Antibody contacts with a bacterial 4-carboxymuconolactone decarboxylase

The starting design was an antibody Fv that sat against its target, a bacterial 4-carboxymuconolactone decarboxylase, mainly through two heavy-chain loops. All structures and outcomes here came from computational prediction rather than measurement.

The target sequence: MRKRLWPDEEGGIAFFRALDPDFADFIITHGYGAIYGDPTLDLRTRSLLTCAALAVMGRQRGIEAHFRGALNIGITGRELIAMLKQMGLYAGFATVNDAFRILKDVLDKRAAAER

The starting design: VH: QVQLVESGGGVVQPGRSLRLSCAASGFTLSNYNMHWIRQSPGKGLEWVAIIFIDDSYKYYADSVKGRFTISRDNSKNTLYLQMNSLRAEDTAVYYCAKQLPDYLGDVRVMDVWGQGTTVTVSS VL: DIQMTQSPSTLSTSVGDRVTITCRASQSIYDYLAWYQQKPGKAPKLLIYKASTLQSGVPSRFSGSGSGTEFTLTISSLQPDDFATYYCQQYYNGITFGQGTKLEIK

Here is the predicted structure of the unmutated complex.
Amino acid sequence: MRKRLWPDEEGGIAFFRALDPDFADFIITHGYGAIYGDPTLDLRTRSLLTCAALAVMGRQRGIEAHFRGALNIGITGRELIAMLKQMGLYAGFATVNDAFRILKDVLDKRAAAER
Amino acid sequence: QVQLVESGGGVVQPGRSLRLSCAASGFTLSNYNMHWIRQSPGKGLEWVAIIFIDDSYKYYADSVKGRFTISRDNSKNTLYLQMNSLRAEDTAVYYCAKQLPDYLGDVRVMDVWGQGTTVTVSS
Amino acid sequence: DIQMTQSPSTLSTSVGDRVTITCRASQSIYDYLAWYQQKPGKAPKLLIYKASTLQSGVPSRFSGSGSGTEFTLTISSLQPDDFATYYCQQYYNGITFGQGTKLEIK
């Protein structure tokens, strides 16, 4: 059973569909399907790990999408803040500054949508 | 204006199944974490299940895990609880409830409740 | 599971009285506590969350206090509409409710 893809993941798949449809099918089936089908890590853990990796790498659009995804599966803003602090300790706080700003923007937009 | 209305309760024998429905009006159900909570004279209020905004993720109380399934139909703005292998101890009034919106998302309390639907499991 | 114990189980009281209801947690829950009111035949109604934050539309005669393991709901001057059962709920780890305190007319 396939997991729902984030927008930046959908963009990557669409690129390969245009270039090589057989390889796009391979990535969906054996990349995303096989990795997310393994029960060793649950979706919550995978989402938090992905958020941490993107935050350290500085992938701004990926960070925003995965912060929204994490919040939508019950990871809290407090937990995401704690994760960013943890990453800042080892990767440098300047490295994660943009991710903090993106998280605040995501939380602000969610709070505004409640109005 | 915001309202939750449960239905589908009844009297059933042990081992049977029931599906409860919870119709939401005045808000879009899929924008919130949604819960089922039950209340019995012997055990009081007991949390049963949660479905998150991303509905691929769900949690259950240990007492119902493997027997109950929470789900929703976004096109009908309706929450469901499928209850299989019912036991006498499942006898309760079942409420659906909306989680209060919270900026950081760690205030897990219920600001809107339905009126409840009664499930009685007896021989 | 975090056990929530309320006291008293039943309280007989009169209109105008100051009422205090206590809720205790089996371990620290910091301020992750809510209070609900329930009248017969009705669903619970949220009164307080974060131990002391009043939900919108709840009269100011209701107040909450406490942190850690001991929490108090206070009604400063009881009104006829306040006769009900009151429940605490923790949300620090999972969700569990107290067994309730019934507030009755003396």

Binder residues are marked VH or VL and numbered sequentially along each chain. In CDR-H2, VH Phe52, Ile53, Asp54 and Tyr57 gathered around target Asn72, Ile73 and Gly74. In CDR-H3, VH Tyr103 lay against a target helix, VH Leu104 and Arg108 hydrogen-bonded to the target backbone, and VH Asp106 formed a salt bridge with target Arg78.

The first design carried VH Ile53→Tyr + Pro101→Val + Leu104→Asp, and relative to the start, predicted binding deteriorated sharply. VH Ile53 and Leu104 had made backbone hydrogen bonds with target Asn72 and Gly77, respectively, while VH Pro101 had rested on target Glu114. The variant could not be placed reliably. Putting a charge where leucine had packed may have been costly, but no swap could be singled out.

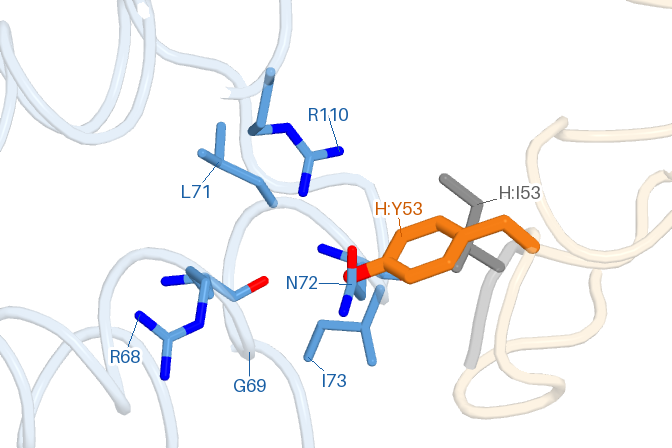
VH Ile53→Tyr is overlaid on the earlier pose, with the old side chain gray, the new one orange and target residues, including Leu71, Asn72 and Ile73, blue. Dashes in these pictures mark polar contacts in a single prediction; the discussion ignores those that don't recur across predictions.

All told, the next variant, VH Tyr57→Gln + Leu104→Gln, was predicted to bind far more weakly. VH Tyr57 had covered target Leu43 and Ile73, and VH Leu104 had leaned on target Gly77 and Arg78. Polar glutamine may have been a poor substitute at either site, though no dependable structure emerged to show it.

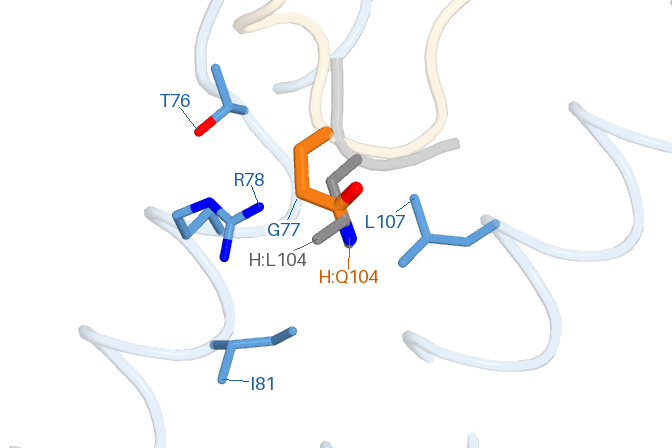
VH Leu104→Gln is laid onto the earlier pose beside target Gly77, Arg78, Ile81 and Leu107.

After VH Phe52→Val + Arg108→Lys, modelled binding was reduced. Both original residues had met target Gly74, the phenylalanine by packing against it and Ile73, the arginine by hydrogen-bonding to its backbone. Valine offers less surface and lysine fewer hydrogen-bond donors, so either could have loosened that hold, but the new arrangement was uncertain.

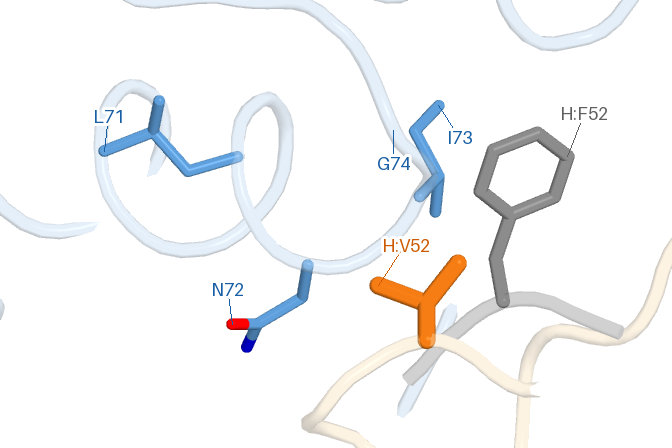
VH Phe52→Val is shown with target Asn72, Ile73 and Gly74.

Next came VH Pro101→Lys, and relative to the start, predicted binding improved. Where proline had pressed on target Glu114, lysine only grazed target Arg110 and Glu114. Such faint contacts did not explain the gain, although removing proline may have let CDR-H3 settle differently. This design became the running best.

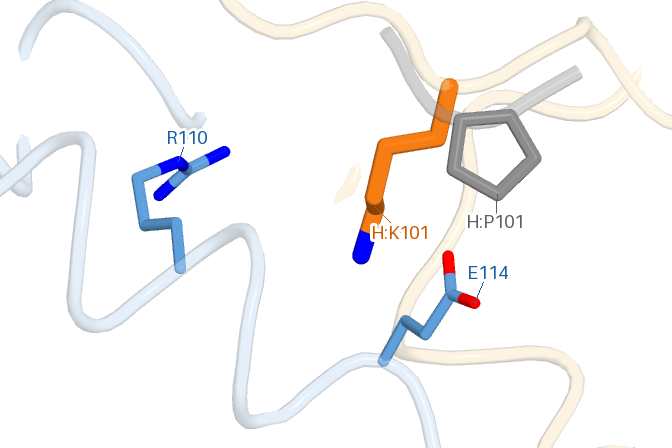
VH Pro101→Lys appears beside target Arg110 and Glu114.

Taken together, VH Tyr32→Asn + Lys101→Ala + Leu104→Tyr gave stronger predicted binding, and all three were carried forward. VH Tyr104 kept the backbone bond to target Gly77 and the old packing, while also reaching target Ile81 and Leu107, hydrophobic partners suited to an aromatic ring. VH Ala101 now rested on target Arg115, and the light touch of VH position 32, in CDR-H1, moved there from Glu114.

Nearby, the backbone of VH Asn31 gained a hydrogen bond to target Arg115. Less favorably, VL Lys50 came close to the similarly charged target Arg78. The broader packing and new bond plausibly outweighed that repulsion, though the credit could not be divided among the swaps.

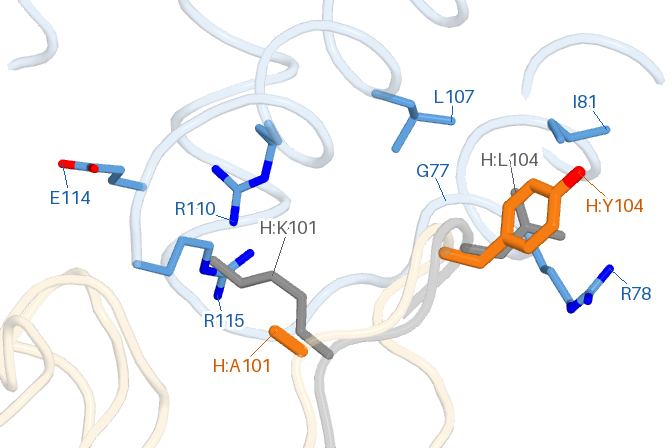
VH Leu104→Tyr + Lys101→Ala is shown with target Gly77, Arg78, Ile81, Leu107, Glu114 and Arg115.

After VH Asn32→Gln, computed binding fell below the running best. The longer amide brushed target Glu114 instead of Arg115, and VH Ala101 shifted the same way. VH Asn31 lost both its bond and its packing with target Arg115. One extra methylene thus seemed to do its harm through the neighbors.

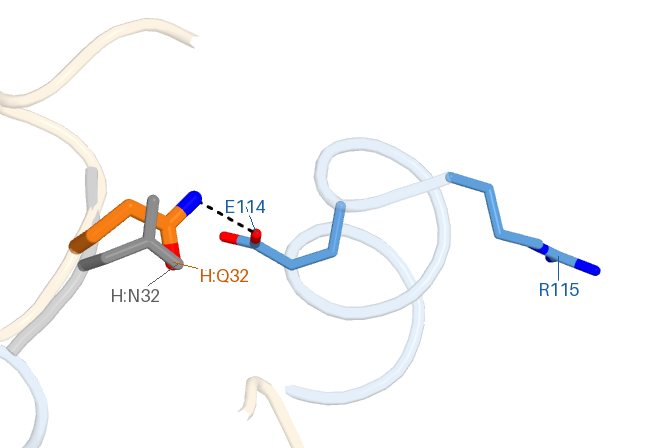
VH Asn32→Gln appears with target Glu114 and Arg115.

The next design carried VH Asp106→Leu, and against the running best, predicted binding deteriorated greatly. The aspartate had packed against target Thr76 and Arg78 and paired with the arginine's charge. Leucine is roughly similar in shape but cannot form a salt bridge, a likely reason for the loss, although its own contacts could not be established.

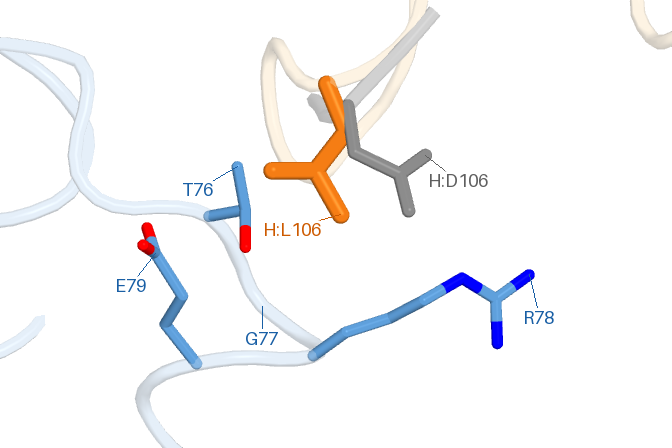
VH Asp106→Leu is overlaid on the earlier pose near target Thr76, Arg78 and Glu79.

Overall, the VH Asn31→Asp + Asp106→Glu variant was expected to bind more weakly. Glutamate preserved the packing and the salt bridge with target Arg78. VH Asp31, however, lost the asparagine's hydrogen bonds to target Glu114 and Arg115, and VH Ala101 slipped from Arg115 to Glu114. That pointed toward VH position 31, where an acid might be repelled by target Glu114, without ruling out a cost from the longer VH Glu106.

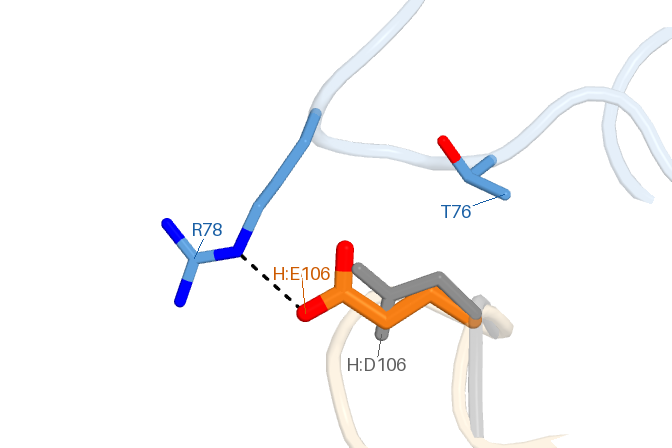
VH Asp106→Glu is shown beside target Thr76 and Arg78.

Following VH Asn32→Ser + VH Tyr103→Trp + VL Tyr32→Arg, modelled binding was much reduced. VH Tyr103 had lain along target Leu107, Asp108 and Ala111, hydrogen-bonding to the aspartate, whereas the other two residues had made little or no steady contact. Tryptophan is bulkier and lacks the hydroxyl, making it a reasonable suspect, but there was no trustworthy pose to check.

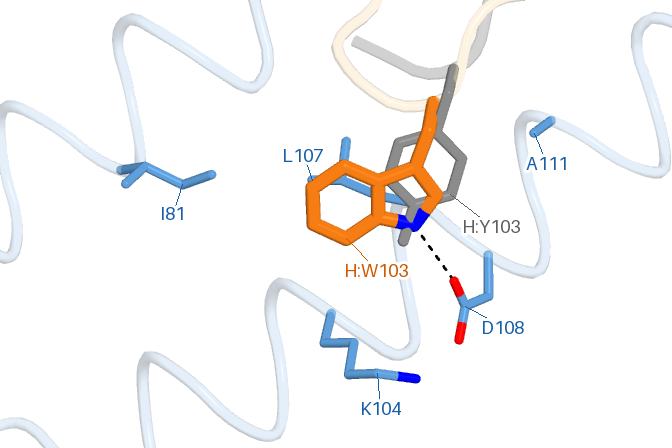
VH Tyr103→Trp appears with target Lys104, Leu107, Asp108 and Ala111.

Then came VH Asn31→Tyr + Phe52→Val + Asp106→Gln, and predicted binding dropped far below the running best. These swaps altered the partners of target Arg115, Ile73 and Arg78 at once, and the variant's placement was unresolved. Neutral glutamine, like leucine earlier, could not supply the salt bridge, though the other swaps may have contributed.

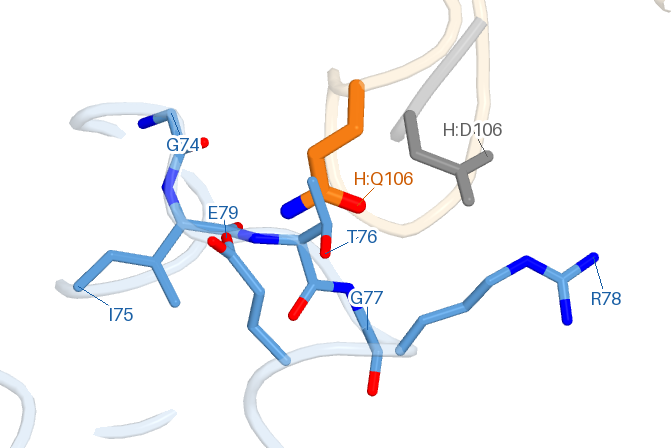
VH Asp106→Gln is laid onto the earlier pose near target Thr76, Gly77 and Arg78.

All told, the VH Thr28→His + Asn31→His + Tyr104→Phe variant was predicted to bind about as well as the running best, and it was not kept. VH Phe104 reproduced the tyrosine's contacts, suggesting that the ring mattered more than the hydroxyl. VH His31 likewise retained the asparagine's contacts. VH His28 added packing and a backbone bond with target Arg115, which threonine had only skimmed, yet no net benefit followed.

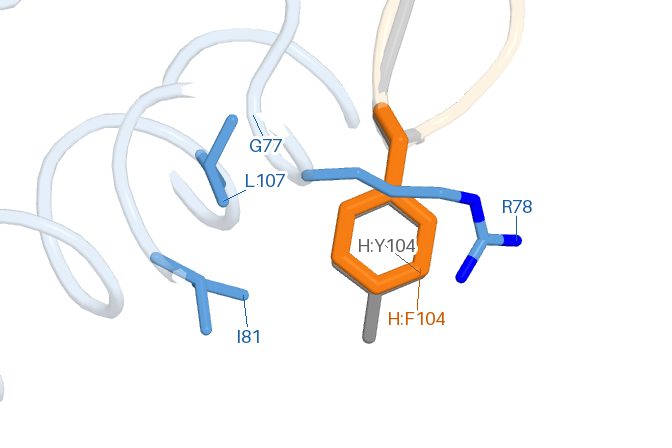
VH Tyr104→Phe is shown with target Gly77, Arg78, Ile81 and Leu107.

After VH Thr28→Pro + Asp54→Ser, computed binding was greatly reduced. VH Ser54 kept the backbone bond to target Asn72 but lost the packing against Ile73. VH Pro28 made no lasting contact, and VH Asn31 and Ala101 both let go of target Arg115. Proline may have reshaped CDR-H1, so either loop could have been responsible.

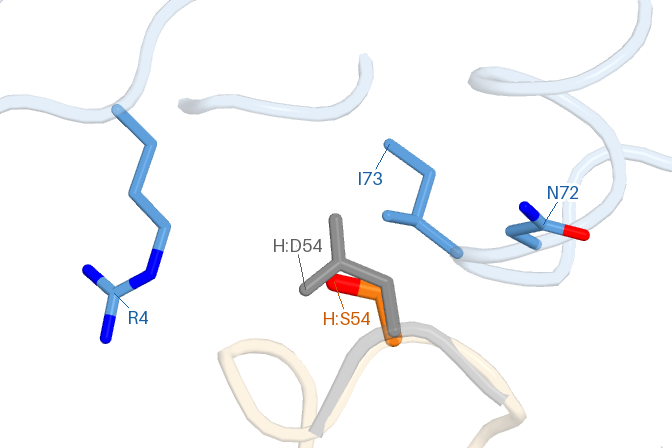
VH Asp54→Ser appears beside target Arg4, Asn72 and Ile73.

Another design carried VH Asp54→Ile alone, and relative to the running best, predicted binding deteriorated steeply, leaving no reliable pose. The aspartate had nestled against target Asn72 and Ile73. Its salt bridge to target Arg4, present at the start, was already absent from the running best, so breaking that pair was not the explanation. A branched hydrophobe may simply have fitted this loop poorly.

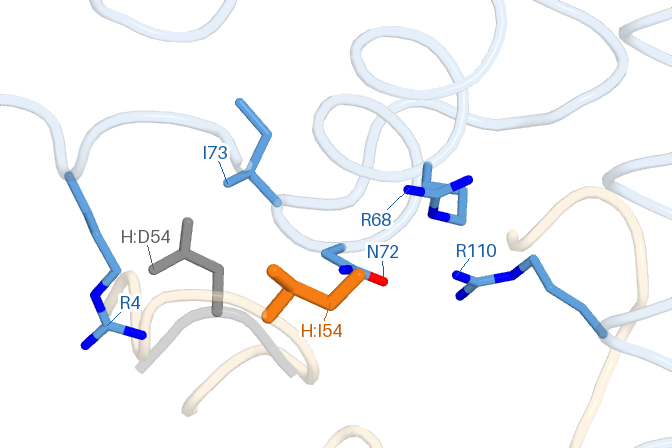
VH Asp54→Ile is overlaid on the earlier pose near target Arg4, Arg68, Asn72 and Ile73.

On balance, the VH Tyr57→Ala + Tyr59→Asp variant was predicted to bind more strongly, and both swaps were kept. VH Ala57 still touched target Ile73 but gave up Leu43, while VH position 59 made no steady contact before or after. The contacts did not account for the improvement, though they suggested that the ring at VH position 57 was dispensable.

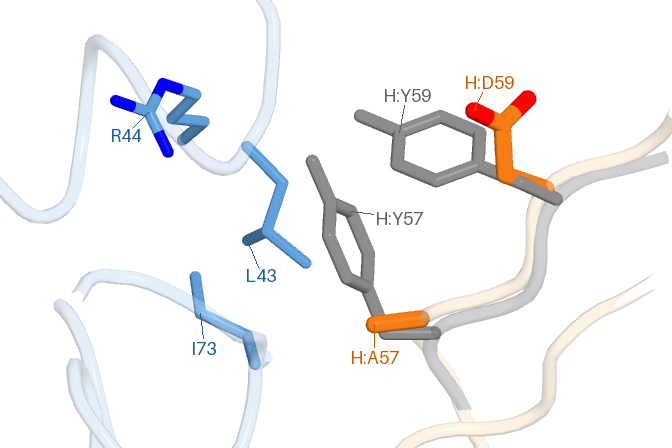
VH Tyr57→Ala + Tyr59→Asp is shown with target Leu43, Arg44 and Ile73.

That design was the best overall, differing from the start by VH Tyr32→Asn + Tyr57→Ala + Tyr59→Asp + Pro101→Ala + Leu104→Tyr. Its predicted binding was far better than the starting design's, and its interface was modelled with moderate confidence.

The final design: VH: QVQLVESGGGVVQPGRSLRLSCAASGFTLSNNNMHWIRQSPGKGLEWVAIIFIDDSAKDYADSVKGRFTISRDNSKNTLYLQMNSLRAEDTAVYYCAKQLADYYGDVRVMDVWGQGTTVTVSS VL: DIQMTQSPSTLSTSVGDRVTITCRASQSIYDYLAWYQQKPGKAPKLLIYKASTLQSGVPSRFSGSGSGTEFTLTISSLQPDDFATYYCQQYYNGITFGQGTKLEIK

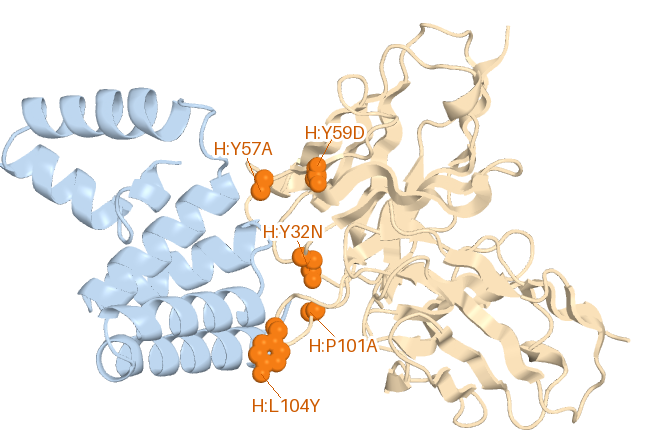
The whole final complex shows the target in pale blue, the binder in pale orange and the side chains changed from the start as orange spheres.

So what did this target want from a binder? In CDR-H3, the predictions favored an aromatic ring at VH 104 reaching target Ile81 and Leu107, and an aspartate at VH 106 facing target Arg78. They also favored keeping VH Tyr103 against the helix bearing target Asp108, and VH Arg108 on the backbone of target Gly74, though both were only changed alongside other swaps.

In CDR-H2, the favored designs kept VH Phe52, Ile53 and Asp54 around target Asn72 to Gly74, with alanine sufficient at VH 57 when paired with VH Asp59. At the target's tail, VH Asn31 and Ala101 held Arg115, apparently helped by the short VH Asn32. The predictions argued against removing the charge at VH 106, replacing VH Asp54 with a hydrophobe or lengthening VH Asn32 to glutamine, and, less directly, against aspartate or glutamine at VH 104.